Target, a bacterial ribitol-5-phosphate cytidylyltransferase: MTVSALIFAGGTGKRMNTKTLPKQFLELHGKPIIIHTIEHFEAHSEIKDIVVVCVDDWLDYCKDLLAKFNIKKVSQVVPGGETGQMSIFNGLETLREKYQGNDDYVLIHDGVRPLIDEEIISKNIESVKKYGTAITVKPVIETVVQVDEEDIINNVIERSTCQTAVAPQSFVLSEIYSLHMRAQAEKLFDMTDSATLARYYGLSLHTVMGGSENIKITTPSDFYIFRAIYEARENAQIFG

Starting design, a 69-residue minibinder: SKYVIAQVFDFGDYYLIVVIVLRRKNGDDEDDEELKGEEIVFVPKADVKDEEEVYKKAQALALELLKKN

The site is mostly helical, running from target Pro220 to Ala236, with Lys23 and the loop residues Ser212, Glu213 and Thr219 at its edges. The binder lays three strands across it, covering target Tyr224, Ile225, Ala228, Ile229 and Ala232 with mainly hydrophobic side chains. Binder Asp31 and Glu38 form salt bridges with target Lys23 and Arg227. Every structure and binding effect here is a computational prediction, and none was measured by experiment.

## Design 1

What does I20L + E33Q + V54A do to the starting design?

Prediction: It gives a better predicted binder and becomes the running best. On the binder's second strand, Leu20 covers the same target residues as isoleucine did: Ser221, Tyr224 and Ile225. The clearer change is in a binder loop, where Glu33 only grazed the target but Gln33 rests on Pro220 and hydrogen bonds to Ser221, including its backbone. Position 54, in the binder's helix, has no lasting contact either way. The new bonds may help, but the gain belongs to the three substitutions together.

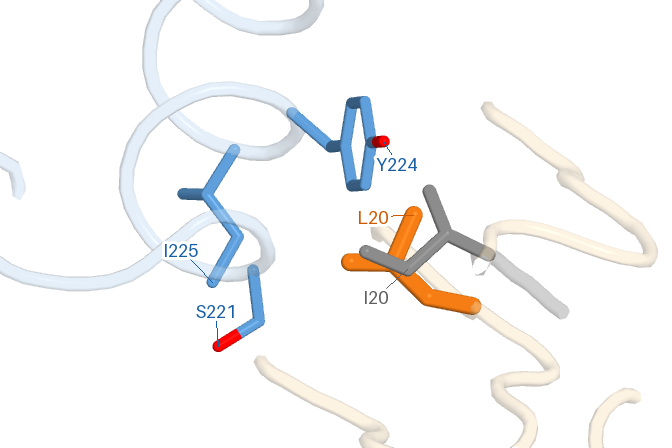
I20L beside target Ser221, Tyr224 and Ile225, with the old side chain gray, the new one orange and the target's residues blue. The close-ups each come from a single predicted structure, whose polar contacts are dashed; some don't hold up in repeat predictions, and the text doesn't count them.

## Design 2

How does V18M, on the second strand, compare with the running best?

Prediction: This is a far poorer predicted binder. Binder Val18 sits against target Ala228, and with methionine the complex cannot be modelled reliably. A small alanine lets the strand approach closely, so a longer side chain may have no room. Valine also suits a strand especially well.

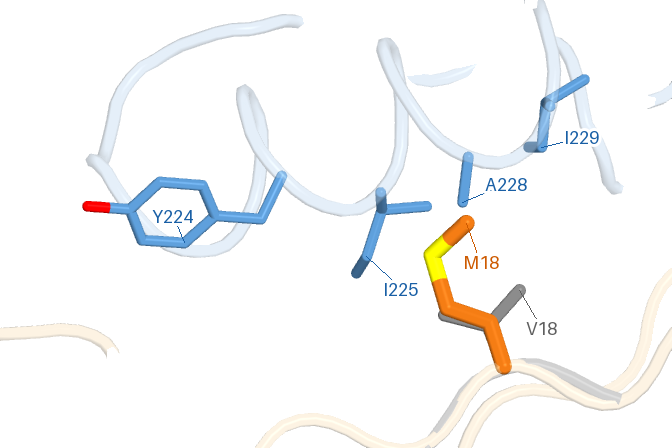
V18M, overlaid on the earlier design's pose, near target Tyr224, Ile225, Ala228 and Ile229.

## Design 3

What happens with E30P, in a binder loop?

Prediction: The result is a better predicted binder, and Pro30 is carried forward. Glutamate and proline both just brush target Thr219 and Pro220, so contacts do not explain the gain. Proline restricts the backbone and might steady the loop that carries binder Asp31 and Gln33.

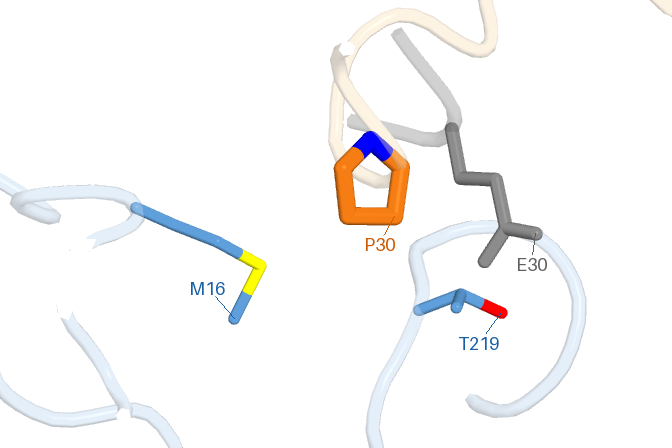
E30P near target Met16 and Thr219.

## Design 4

And proline on the third strand, with F42P?

Prediction: The design is a poorer predicted binder, so Phe42 stays. The phenylalanine ring lies on target Ala232, whereas proline makes no lasting contact. Binder Phe11 also shifts, leaving target Ala232 and Arg233 for Glu213 and Ile229. Lost cover over Ala232 may contribute, and proline lacks the backbone NH that strands use to pair.

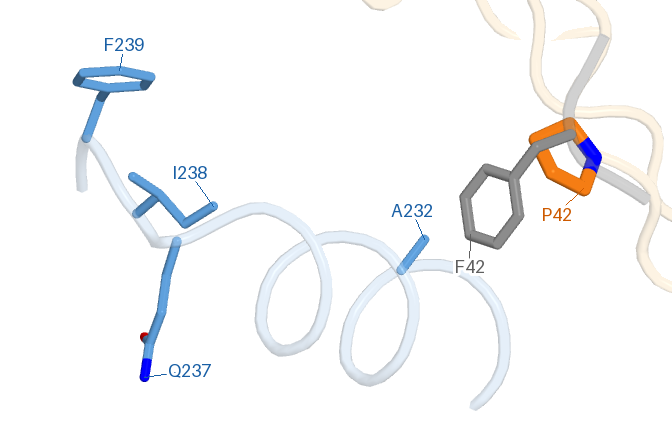
F42P with target Ala232, Gln237, Ile238 and Phe239.

## Design 5

Where does Y14N + D31W + V43T leave the design?

Prediction: It is about as good a predicted binder as the running best, and is not kept. Binder positions 14 and 43 stay clear of the target. Trp31 gives up the salt bridge to target Lys23, instead lying against Lys23, Leu26, Thr218, Thr219 and Pro220 and hydrogen bonding to the Thr218 backbone.

Elsewhere, binder Leu22 gains target Ser221, but Gln33 loses its bonds to that serine and Leu16 leaves Ala232. The gains and losses may cancel: a wider footprint is not automatically an improvement.

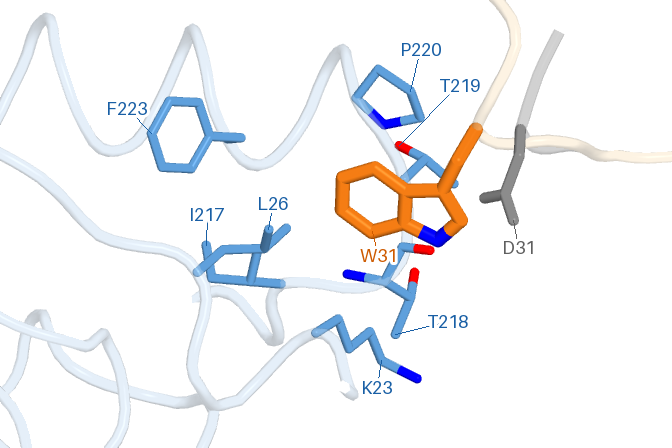
D31W among target Lys23, Leu26, Thr218, Thr219 and Pro220.

## Design 6

What follows from E38W, on the third strand?

Prediction: A far poorer predicted binder follows, with no trustworthy placement on the target. Binder Glu38 pairs with target Arg227, and tryptophan removes that negative charge while adding a bulky ring. Either the lost salt bridge or crowding could be responsible.

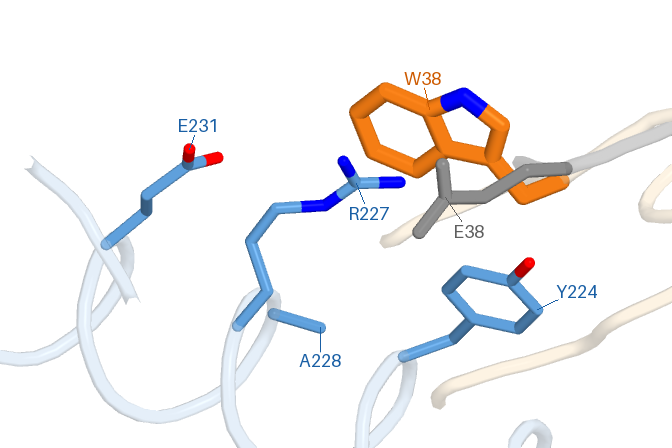
E38W near target Tyr224, Arg227, Ala228 and Glu231.

## Design 7

What is the effect of Y3F, early in the first strand?

Prediction: Y3F makes a better predicted binder and joins the running best. Neither residue has a stable contact with the target, so the interface offers no explanation. Removing the hydroxyl might suit the binder's own packing.

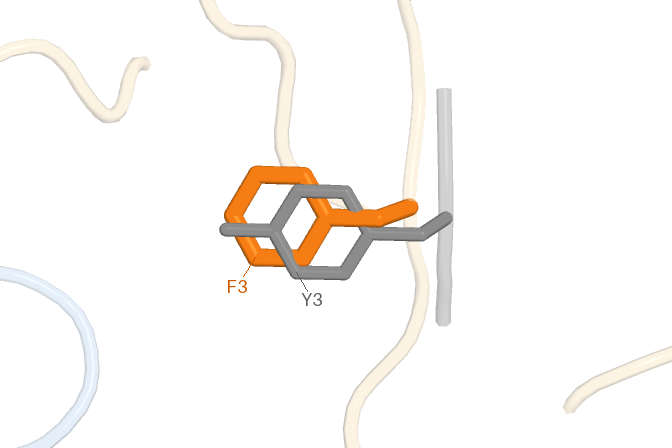
Y3F, with no target residue near enough to draw.

## Design 8

How does Q7K + Q33E + F42Y fare?

Prediction: Together they make a poorer predicted binder and are dropped. Yet the contacts look favorable. Binder Lys7 presses on target Ile225, which glutamine hardly reached. Tyr42 keeps Ala232 and adds a hydrogen bond to target Asn235, while Glu33 retains Pro220 and the bonds to Ser221.

Those bonds evidently do not require glutamine. Moving charged groups out of water may cost more than the contacts repay, but no single substitution can be blamed.

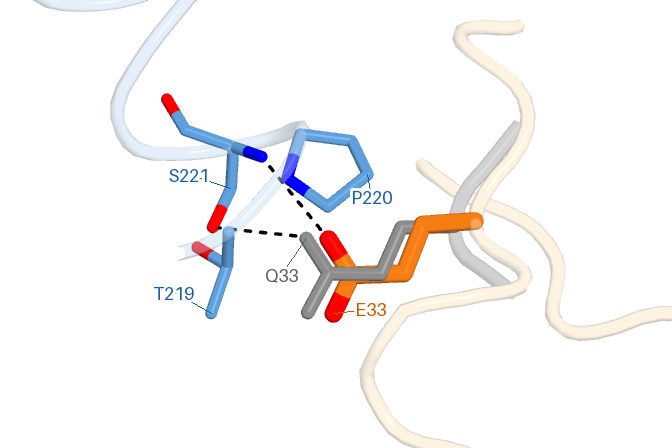
Q33E beside target Thr219, Pro220 and Ser221.

## Design 9

What comes of Q7L + L22I + Q33F?

Prediction: This combination is a far poorer predicted binder, and its position on the target is uncertain. In the running best, binder Gln7 skims target Ile225, Leu22 lies on Tyr224 and Gln33 bonds to Ser221. A phenylalanine side chain cannot make those hydrogen bonds, and isoleucine branches closer to the backbone than leucine, which could alter the fit on Tyr224. Both explanations are plausible, and neither is isolated.

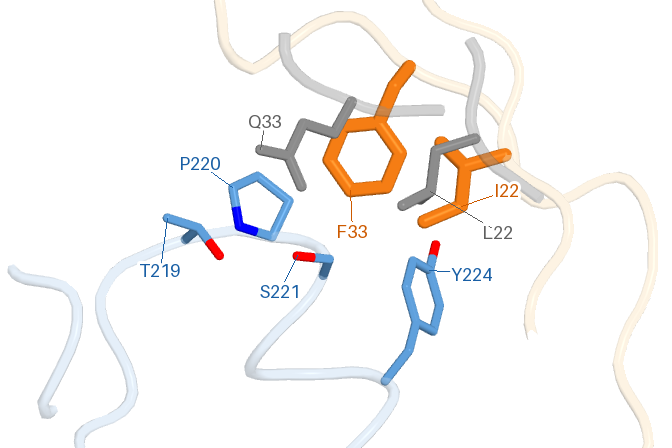
Q33F and L22I near target Thr219, Pro220, Ser221 and Tyr224.

## Design 10

How does the running best respond to Q7M + F9Y + E38R?

Prediction: The variant is a far poorer predicted binder. Arg38 puts a positive charge beside target Arg227, where glutamate made a salt bridge. On the first strand, Met7 makes no lasting contact, and Tyr9 keeps target Ser212, Glu213 and Ile229 but loses Ile225. Binder Leu20 also leaves Ser221, and Asp31 trades target Lys23 for Met16.

Charge repulsion is a likely contributor. Alongside E38W, this suggests that the acid at position 38 matters, although the other substitutions may share the blame.

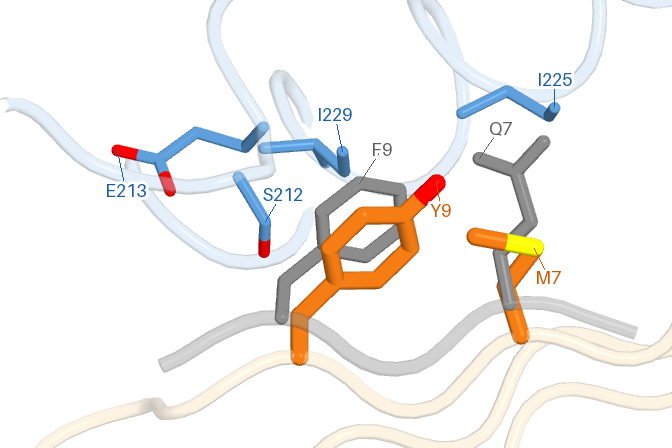
F9Y and Q7M with target Ser212, Glu213, Ile225 and Ile229.

## Design 11

What does F42P + A46S + Y55Q do?

Prediction: As a predicted binder it is roughly level with the running best, which stays in place. Pro42 again loses target Ala232, and binder Phe11 makes the same shift as in design 4. Binder Leu22 picks up Ser221, while loop position 46 and helix position 55 remain off the interface.

The accompanying substitutions may offset the proline, though the contacts hardly show how. Phe42 therefore seems useful without being indispensable.

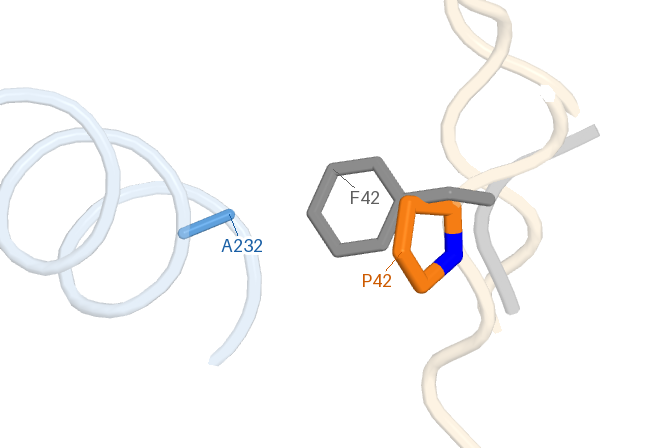
F42P beside target Ala232.

## Design 12

What about N69Q, at the binder's C-terminus?

Prediction: It is neither a better nor a poorer predicted binder to any clear degree, and Asn69 stays. One amide replaces a slightly shorter one, and neither engages the target, so little change is unsurprising.

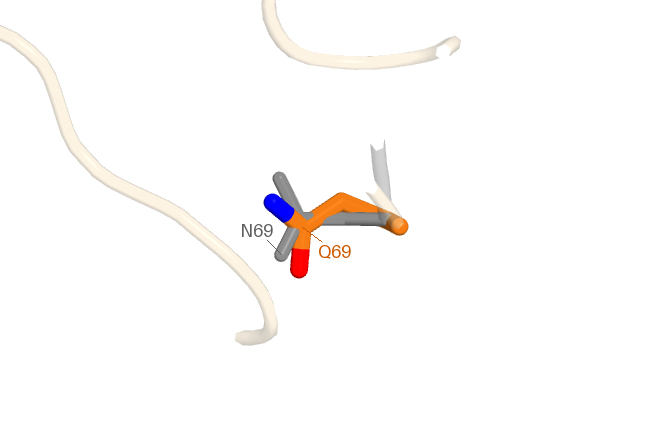
N69Q, with no target residue within drawing range.

## Design 13

Which way does F11H + Q33E + Y55F move the design?

Prediction: It moves toward a poorer predicted binder and is set aside. Binder Phe11 covers target Ala232, Arg233 and Ala236. Histidine loses Ala236 but hydrogen bonds to Glu213 and the Ala232 backbone, and binder Asp10 gains a backbone bond to Ser212. Glu33 keeps the contacts of glutamine, and Phe55 stays away from the target.

New polar bonds may not make up for a less hydrophobic ring over the alanines. However, Q33E also appears in design 8, so its charge is another suspect.

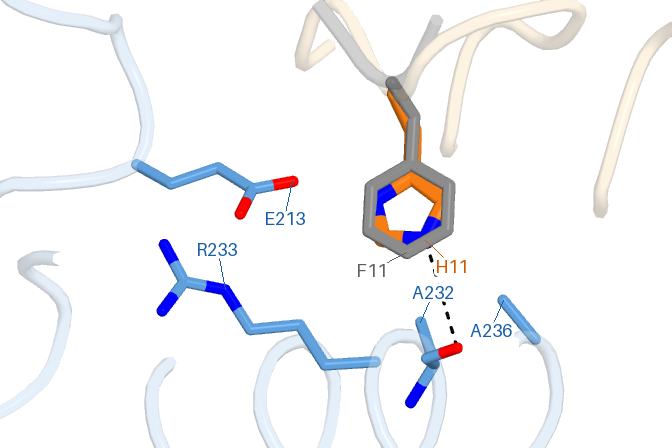
H11 introduced by F11H, with target Glu213, Ala232, Arg233 and Ala236.

## Design 14

What does L66Y, late in the binder's helix, bring?

Prediction: Tyrosine here yields a poorer predicted binder, so Leu66 remains. Neither side chain holds a contact with the target, leaving the loss unexplained by the interface. The larger ring might disturb the binder's own fold.

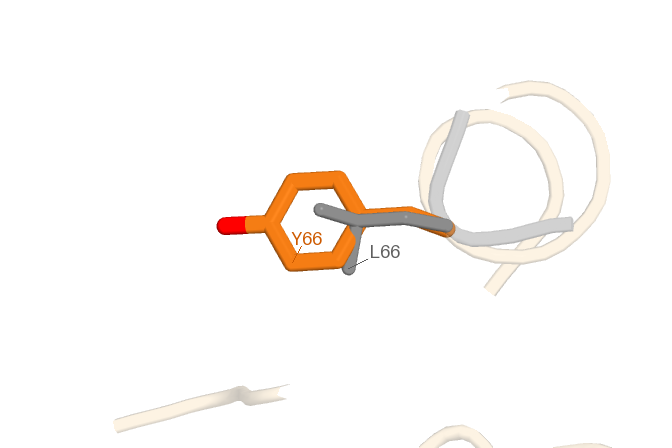
L66Y, with no target residue close enough to show.

## Design 15

How does I40H, on the third strand, turn out?

Prediction: The design is a comparable predicted binder and does not replace the running best. Histidine rests on target Ala228 as isoleucine did, though binder Leu16 loses Ala232. Position 40 appears more forgiving than position 18, which faces the same alanine.

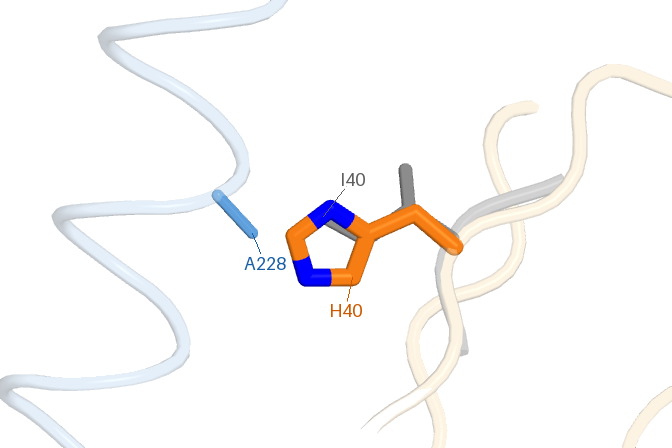
I40H against target Ala228.

## Design 16

What results from Q7R + I40V + K57I?

Prediction: This is a better predicted binder, and all three substitutions are kept. Binder Gln7 only grazed target Ile225, while the longer Arg7 also reaches Ser212 and Ile215, all lightly. The smaller Val40 eases away from Ala228, and helix position 57 has no lasting target contact before or after. These modest changes do not explain the gain, and no one substitution can take the credit.

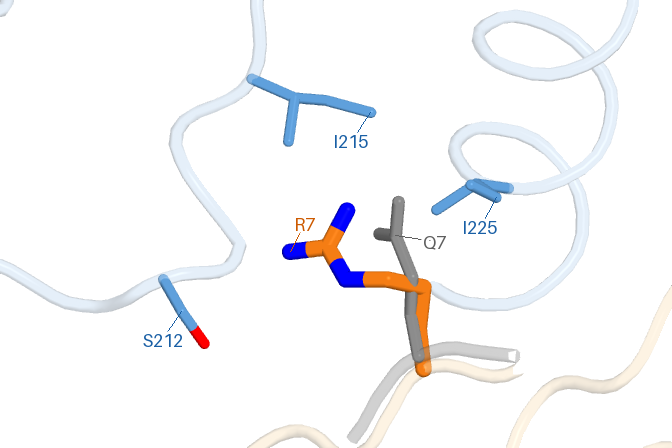
Q7R near target Ser212, Ile215 and Ile225.

## What the target wants

The overall best is design 16, a far better predicted binder than the start, with a confidently modelled interface. It carries Y3F + Q7R + I20L + E30P + E33Q + I40V + V54A + K57I.

Its sequence: SKFVIARVFDFGDYYLIVVLVLRRKNGDDPDDQELKGEEVVFVPKADVKDEEEAYKIAQALALELLKKN

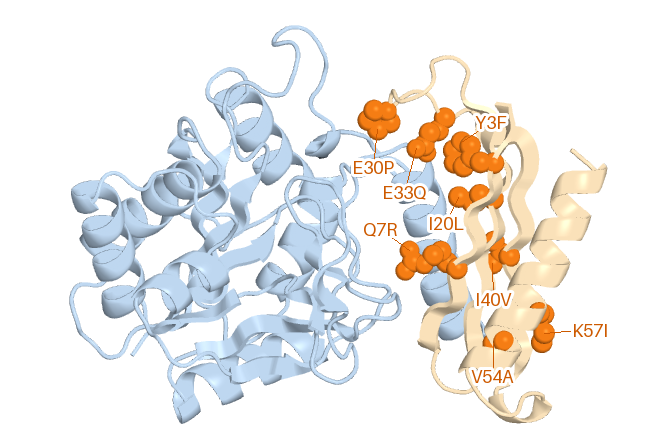
The whole final complex, with the target pale blue, the binder pale orange and the side chains that differ from the start as orange spheres.

The predictions favor a hydrophobic strand face over the target's helix. Binder Phe9 covers target Ile225 and Ile229 and reaches Ser212 and Glu213. Phe11, Leu16 and Phe42 gather around Ala232, while Leu20, Leu22 and Leu35 lie on Tyr224. Opposite Ala228, they favor compact Val18, with more freedom at position 40.

At the edges, they favor an acid at binder position 38 facing target Arg227, and a neutral hydrogen-bonding side chain, Gln33, at Ser221, though position 33 never changes alone. Asp31 pairs with target Lys23 but appears replaceable. Pro30 and Phe3 each help with little or no direct contact.

The predictions argue against methionine at 18, tryptophan or a positive charge at 38, tyrosine at 66, and proline at 42 on its own. They also caution against judging by added hydrogen bonds, since several designs gain them without becoming better predicted binders.